Researcher: A phenylalanine on an exposed strand marks this site on 4-hydroxybenzoyl-CoA thioesterase from Sutterellaceae.

The target sequence is: MPTPISQEFIWSARVYFEDTDAGGVVYHASYLKFFERARTEFLRSLGWSQNALLEMKTCAFVVSDLSIQFKRPAKLDDELEIRSTLKSLRRASFVFDQRAYKGETLMTAAEVRVVCIDPLKGVPTAIPSPIFETIEKLLLVNPNATE

The starting 94-residue minibinder is: GDDDISSEEVKKALKKLKKIAKKLRKKGKKNFTLNLKGFTDEEAIDIAMAVGSKNPKEFEKGLKFLERLYKKVEKGEVSPSKLFFLLEAFEKNA

Predicted complex (target, then binder):
């Protein structure tokens, strides 16, 4: 029963014109797009593509809490490394710690709580067991995963 | 509950949201903490445009999202609590 040692999921994005203002500085909203894509790819790497999540029909993941700190501006043509880790797990939600790096420089940091919502009723509902159990296993090897 | 919230209160909440968004944009605040409830990632992106974008077209898109949310609440398609939770999130950053 070996558990992966890697606690960080890494996804990279190149900054394009569409991500920047007229001066070539990355929009604040663009970091949220990069973080969302990284979370999407994280779930895909665990076996839950966007199509698989859509077919579930009993759980839609939405943002419940978002904390974001814009520390340094990234610019056009920068390559950003988005580093995502799991921080905590509850019955209906879990938390990402997400950081955008240019090389060794931290550009933006975010903490994102994602909640499973019943798409018909719009209320929180339990995370489906296969997803919950996978996240739980990953958190058991992460020494920073406390509530 | 939600059924007791008047149309006037919902309209007033929209006006407050837009006022705060303009204030935050003028302040040039770099650090934001948004405690969102029940918003998708796409919606969160639109909200961030309302509070943090220096691009006028993106700011306008953010404000248009706030208008669309208000209209859905007015039509009964979305709970008024979603709009008031967003107002709380904006007020914490003002």
């Amino acid at each position: 029963m070996p558990t992966p040692i890697s606690q960080e999921f890494i996804w990279s994005a190149r900054v394009y014109f569409e991500d920047t203002d007229a001066g070539g500085v990355v929009y604040h909203a663009s970091y949220l797009k990069f973080f969302e894509r990284a979370r999407t790819e994280f779930l895909r790497s665990l076996g839950w593509s966007q199509n698989a999540l859509l077919e579930m029909k009993t759980c839609a993941f939405v943002v419940s809490d978002l904390s974001i700190q814009f520390k340094r501006p990234a610019k056009l043509d920068d390559e950003l490394e988005i580093r995502s880790t799991l921080k905590s797990l509850r019955r209906a939600s879990f938390v990402f710690d997400q950081r955008a790096y240019k090389g060794e420089t931290l550009m933006t940091a975010a903490e994102v709580r994602v909640v499973c919502i019943d798409p018909l009723k719009g209320v929180p509902t339990a995370i489906p067991s296969p997803i919950f159990e996978t996240i739980e296993k990953l958190l058991l090897v992460n020494p920073n995963a406390t509530e | 509950g939600d059924d007791d919230i008047s149309s006037e209160e919902v309209k007033k909440a929209l006006k407050k949201l837009k006022k705060i968004a303009k204030k935050l944009r003028k302040k040039g605040k770099k650090n934001f903490t948004l405690n969102l409830k029940g918003f998708t990632d796409e919606e969160a992106i639109d909200i961030a445009m309302a509070v943090g974008s220096k691009n006028p077209k993106e700011f306008e898109k953010g404000l248009k999202f706030l208008e669309r949310l208000y209209k859905k609440v007015e039509k009964g398609e979305v709970s008024p609590s979603k709009l008031f939770f967003l107002l709380e999130a904006f007020e914490k950053n003002a």

How do they meet?

Modeller: The structures are computed, and each change in binding reflects a model's assessment of the interface, not a measurement. The binder's strand pairs with the target's from Ser64 to that phenylalanine, Phe70, while its second helix lies against target Ala29, Leu32 and Lys33.

Researcher: Would you expect N31E+D41N to loosen the binder's hold?

Modeller: No, the predicted hold tightens greatly, and both mutations carry forward. Binder Glu31, in a loop, gains a salt bridge to target Lys71. On the second helix, Asn41 gives up aspartate's salt bridge to target Arg39 but hydrogen-bonds to both Arg39 and Glu36, plausibly relieving repulsion between acids. Strand pairing also gains hydrogen bonds. Either mutation could be responsible.

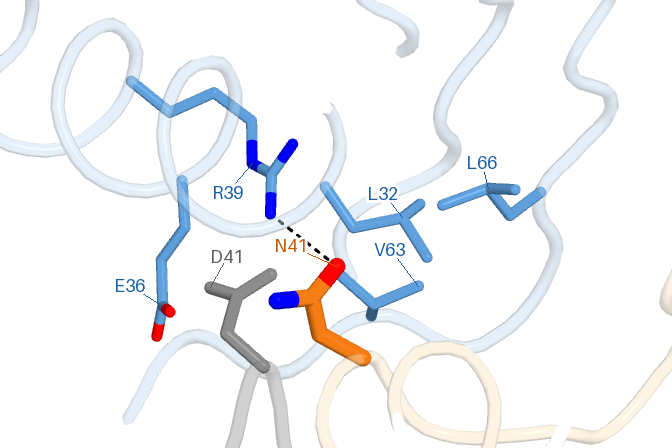
D41N, with the old side chain gray, the new one orange, and target residues including Glu36 and Arg39 blue. Throughout, dashed lines are the polar contacts of just the one model drawn; the discussion ignores those that don't recur across predictions.

Researcher: Does E31D+I45M improve binding, or is it a liability?

Modeller: Neither; it is predicted to match the best design so far and is not kept. Binder Asp31 preserves glutamate's contacts, while Met45, on the second helix, adds target Ala29 to Leu32 and Lys33. Binder Asn41 loses its bond to target Glu36.

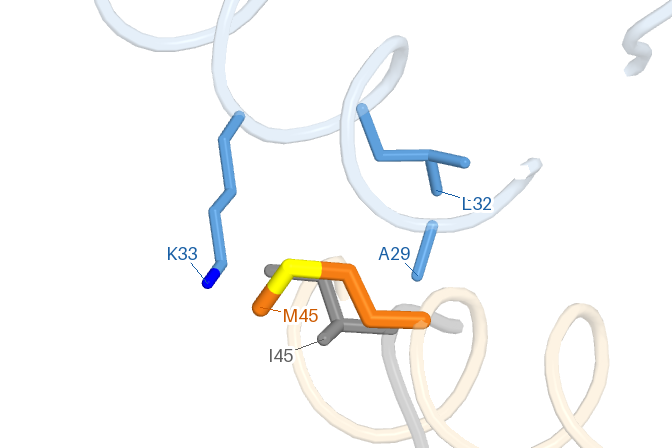
I45M beside target Ala29, Leu32 and Lys33.

Researcher: How would you describe the impact of F32Q+N41M+I45L+N55A?

Modeller: Strongly negative, by prediction. Binder Gln32 keeps the strand pairing and hydrogen-bonds to target His28, but loses the aromatic packing against His28 and Phe70. Binder Met41 cannot replace the hydrogen bonds to target Glu36 and Arg39, nor Ala55 the one to target Tyr27. These losses may outweigh Leu45's added contact with target Ala29.

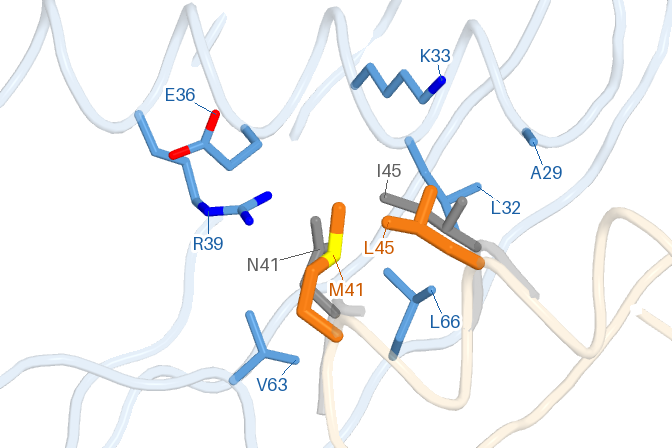
N41M+I45L with target residues including Leu32, Glu36 and Arg39.

Researcher: Would F39W+K54R loosen the hold?

Modeller: Yes, the modelled hold loosens sharply. Binder Trp39 keeps its loop's backbone bond to target Ser64, and loop position 54 loses only glancing contact with target Asp21 and Tyr27. The contacts don't explain so large a drop.

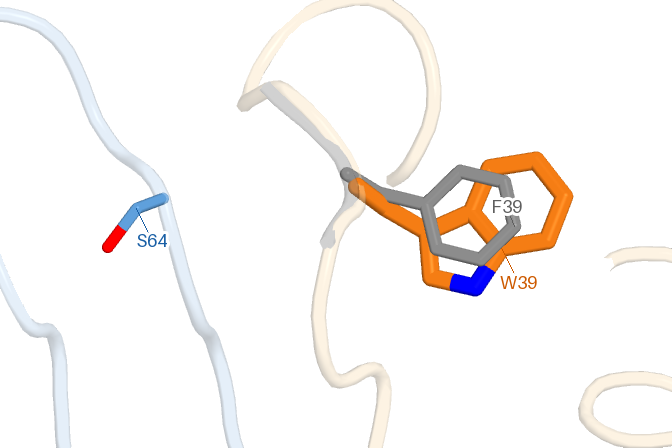
F39W beside target Ser64.

Researcher: Is I45L+E58R an improvement or a liability?

Modeller: Neither, in the predictions, so it is set aside. Binder Leu45 again reaches target Ala29, and Arg58, on the third helix, forms a salt bridge with target Asp21 and bonds to nearby backbone. However, binder Asn55 lets go of target Tyr27, perhaps cancelling the gains.

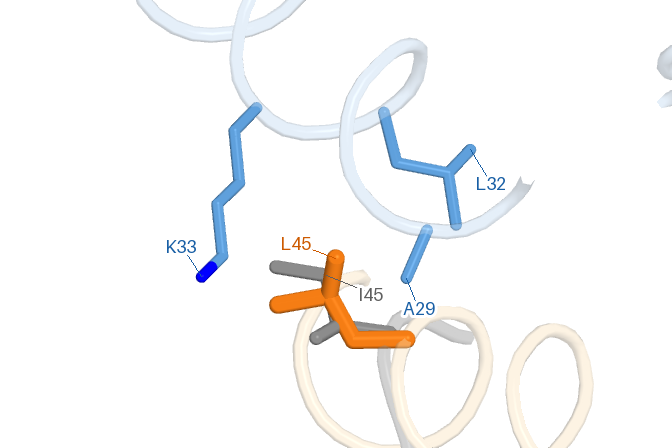
I45L beside target Ala29, Leu32 and Lys33.

Researcher: What impact does L34N+L36A+S53I have?

Modeller: A very negative one is expected, and the binder has no reliable placement. Its Leu34 and Leu36 normally pair through the backbone with target Ile68 and Leu66, while loop Ser53 touches target Tyr27. Removing both leucines may deprive the strand of hydrophobic support.

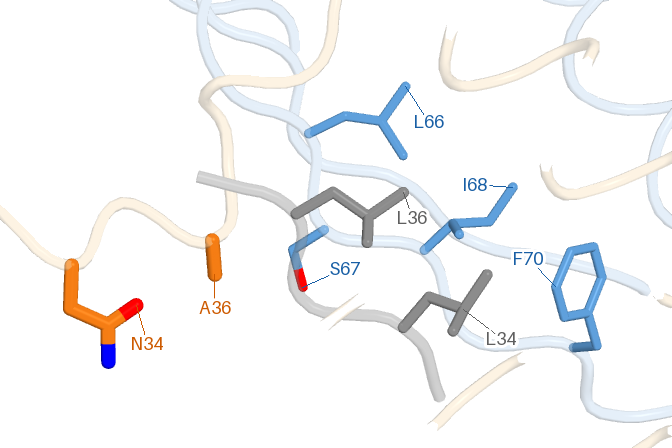
L34N+L36A overlaid on the earlier pose, with target Leu66, Ser67, Ile68 and Phe70.

Researcher: Would you expect G1S+A48V to weaken the hold?

Modeller: No, it is predicted to tighten, making this the best design so far. On the second helix, Val48 retains alanine's contacts with target His28 and Ala29 and also reaches Leu32 and Phe70, although binder Glu31 loses its salt bridge. Position 1 has no lasting contact, so better hydrophobic filling is a plausible explanation, though not an isolated one.

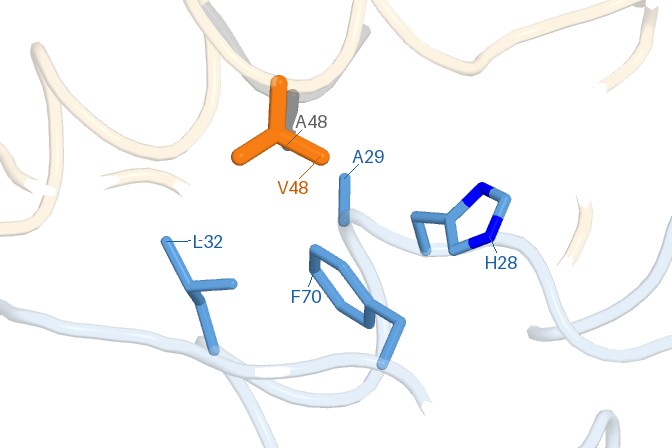
A48V among target His28, Ala29, Leu32 and Phe70.

Researcher: Does T33D+L34Y help binding or hurt it?

Modeller: It hurts predicted binding badly, leaving the pose uncertain. Binder Thr33 only grazes target Ile68 and Gln69, whereas Leu34 pairs with that isoleucine. Aspartate suits strands poorly and tyrosine is bulky, so either might disturb the pairing.

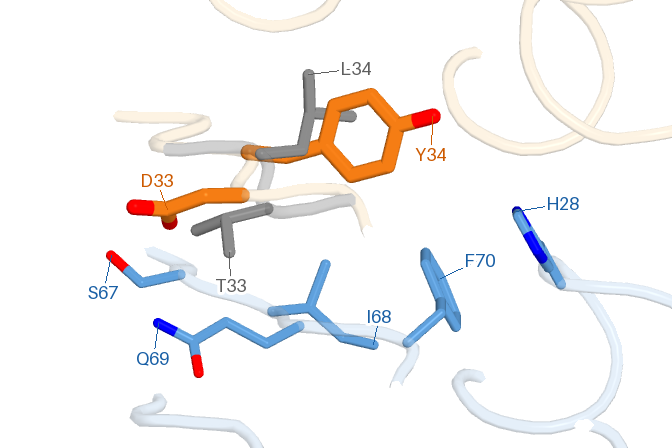
T33D+L34Y with target residues including Ile68, Gln69 and Phe70.

Researcher: How would you describe the effect of K30E+N35K+M49K+E74K?

Modeller: Positive, as modelled, and all four are kept. Binder Glu30 retains the loop's backbone bond to target His28 and newly rests against Pro73. Binder Lys35 loses a hydrogen bond to target Ser67, Lys49 still touches target Ala29, and Lys74 makes no lasting contact. This doesn't clearly explain the gain.

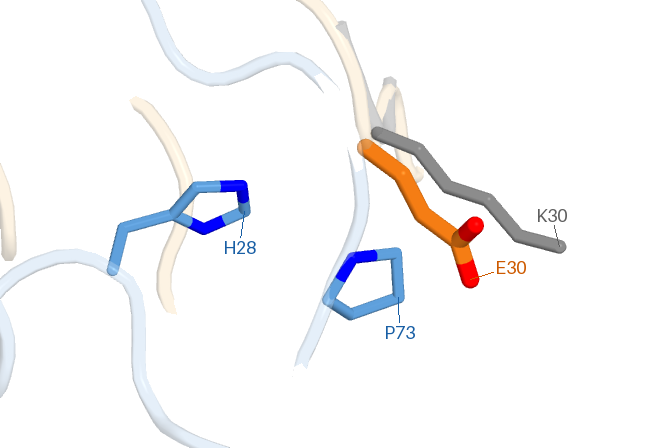
K30E beside target His28 and Pro73.

Researcher: Should E31A+E42Q loosen the hold?

Modeller: No, the computed hold is about the same, and neither is kept. Binder Ala31 still touches target Lys71, with no salt bridge left to lose. On the second helix, Gln42 removes a negative charge near target Glu36, without evident net benefit.

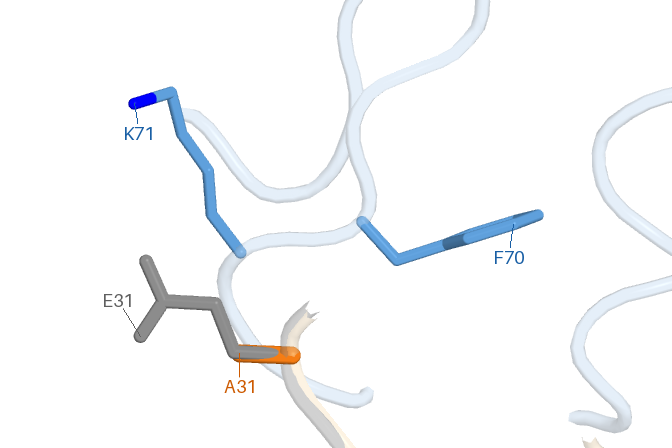
E31A beside target Phe70 and Lys71.

Researcher: Does L34K+K35V+K37A+E58Y improve binding, or is it a liability?

Modeller: It is a major predicted liability, with no dependable pose. Beforehand, binder Lys35 and Lys37 merely brush the target strand, Glu58 meets target Tyr27, and Leu34 pairs with target Ile68. Losing that leucine is a recurring suspect, but the other mutations may contribute.

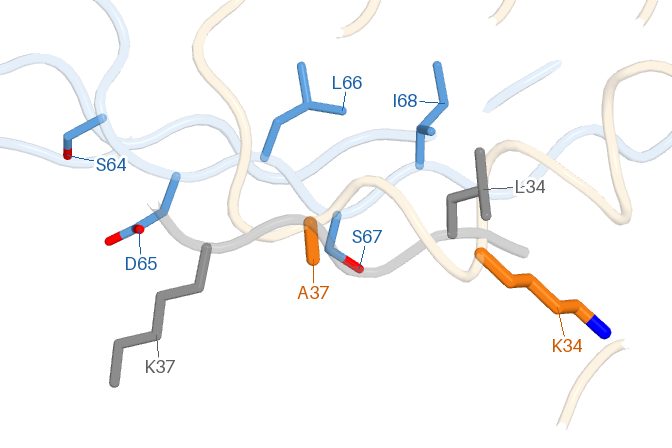
L34K+K37A overlaid on the earlier pose, along target Ser64 to Ile68.

Researcher: What is the impact of L14F+L17I+E30K+N41Q?

Modeller: Negligible, the predictions suggest, so the design stays as it is. Binder Gln41 reaches further than asparagine, touching target Glu36 and hydrogen-bonding to Arg39. Binder Lys30 keeps glutamate's contacts despite the reversed charge, and first-helix positions 14 and 17 stay off the interface.

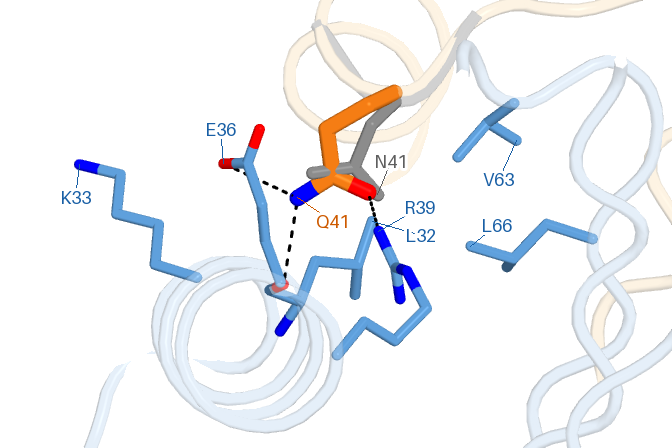
N41Q with target residues including Leu32, Glu36, Arg39 and Val63.

Researcher: Would you expect R25F+K29L+N93L to loosen the hold?

Modeller: No, the modelled hold tightens, and all three carry forward. Binder position 29, in a loop, grazes target His28 before and after, while helical positions 25 and 93 make no stable contact. Elsewhere, binder Lys37 meets target Asp65 and Gly52's backbone bonds to target His28, so the effect may be indirect.

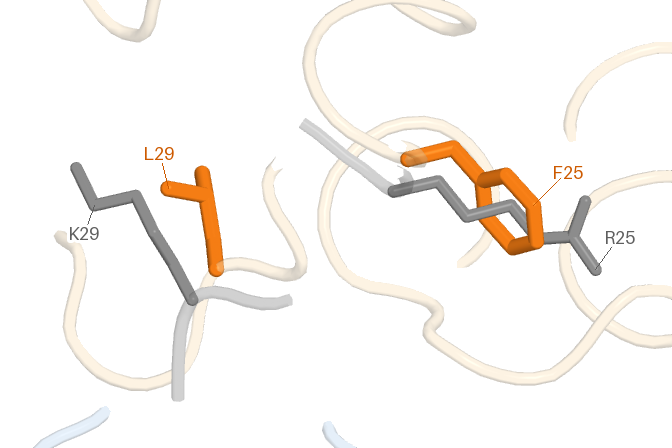
R25F+K29L, with no target residue near enough to draw.

Researcher: Is E30Q+L36F+K37R a help or a liability?

Modeller: A liability, by prediction. Binder Gln30 keeps its backbone bond, Phe36 adds packing against target Leu66, and Arg37 gains a salt bridge to target Asp65. Yet binder Gly38 and Phe39 lose their backbone bonds to target Asp65 and Ser64, suggesting that the larger side chains displace this loop.

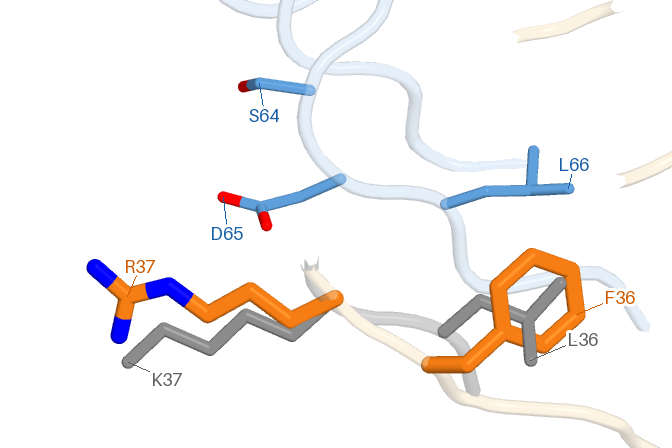
L36F+K37R beside target Ser64, Asp65 and Leu66.

Researcher: How does L34A+L36W+G52A affect binding?

Modeller: Very negatively in the model, and the pose shifts. Binder Ala34 and Trp36 lose their backbone pairing with target Ile68 and Leu66, though the tryptophan leans on the latter. Binder Ala52 keeps its bond to target His28. Shrinking one leucine while enlarging the other may misalign the strand.

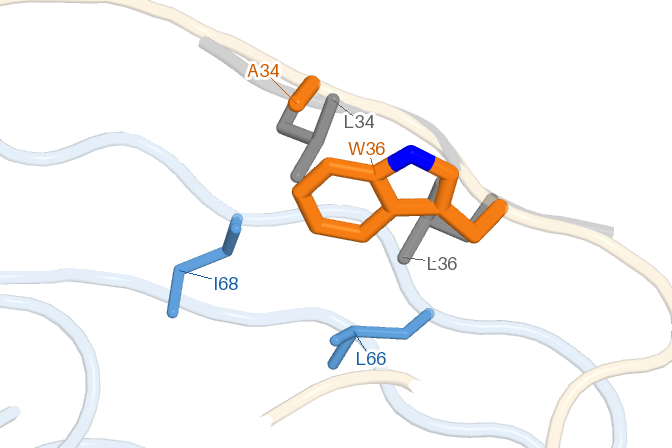
L34A+L36W beside target Leu66 and Ile68.

Researcher: Would E30D+E31D loosen the hold?

Modeller: No, the predicted hold is essentially unchanged, and the mutant is set aside. The shorter acids preserve the binder loop's backbone bond to target His28 and its contact with Lys71, so length seems to matter little here.

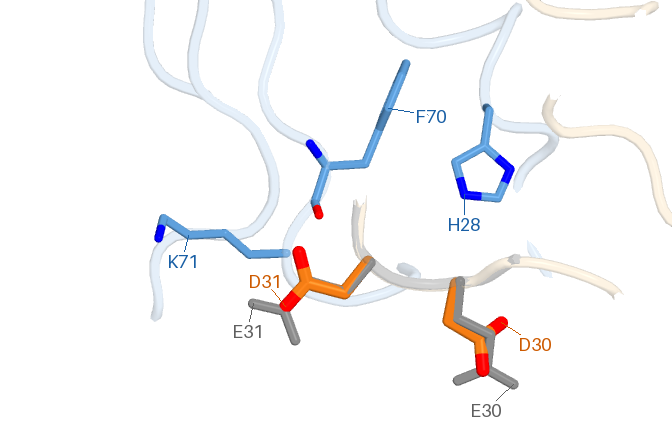
E30D+E31D beside target His28, Phe70 and Lys71.

Researcher: Does L34E+K37R+F39W+V48S improve binding or harm it?

Modeller: It is expected to harm it severely, and no trustworthy pose emerges. Binder Leu34, Lys37 and Phe39 normally line the target strand, while Val48 nestles against target Leu32 and Phe70. Polar replacements at 34 and 48 may undermine hydrophobic packing, but the effects cannot be separated.

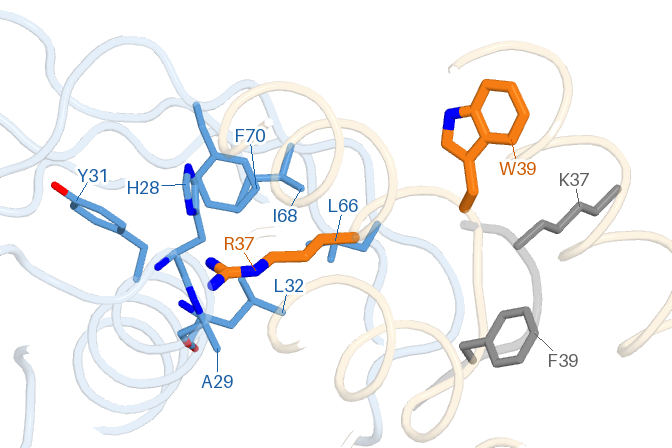
K37R+F39W overlaid on the earlier pose, with target residues including Leu66, Ile68 and Phe70.

Researcher: Which design is best overall?

Modeller: The one combining N31E+D41N, G1S+A48V, K30E+N35K+M49K+E74K and R25F+K29L+N93L. Its interface is confidently modelled, and its predicted binding is far better than the starting design's.

Its sequence is: SDDDISSEEVKKALKKLKKIAKKLFKKGLEEFTLKLKGFTNEEAIDIVKAVGSKNPKEFEKGLKFLERLYKKVKKGEVSPSKLFFLLEAFEKLA

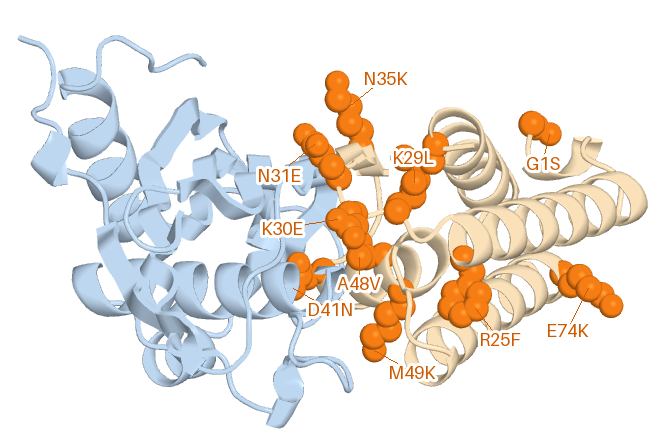
The final complex, with the target pale blue, the binder pale orange and the mutated side chains as orange spheres.

Researcher: What does this target want from a binder?

Modeller: The predictions favor backbone pairing from binder Phe32, Leu34 and Leu36 to target Phe70, Ile68 and Leu66, continued by binder Gly38 and Phe39 at target Ser64. They favor an aromatic ring at binder position 32 and leucines at 34 and 36. Every mutant replacing one of these fares worse, though always alongside other mutations.

On the binder's second helix, they favor a neutral amide at 41 near target Glu36 and Arg39, a medium hydrophobic side chain at 45, and valine at 48 against target Leu32 and Phe70. Binder loop positions 30 and 31 appear tolerant. The predictions argue against tryptophan at 39, also never tried alone, and against gaining side-chain contacts at the expense of backbone hydrogen bonds.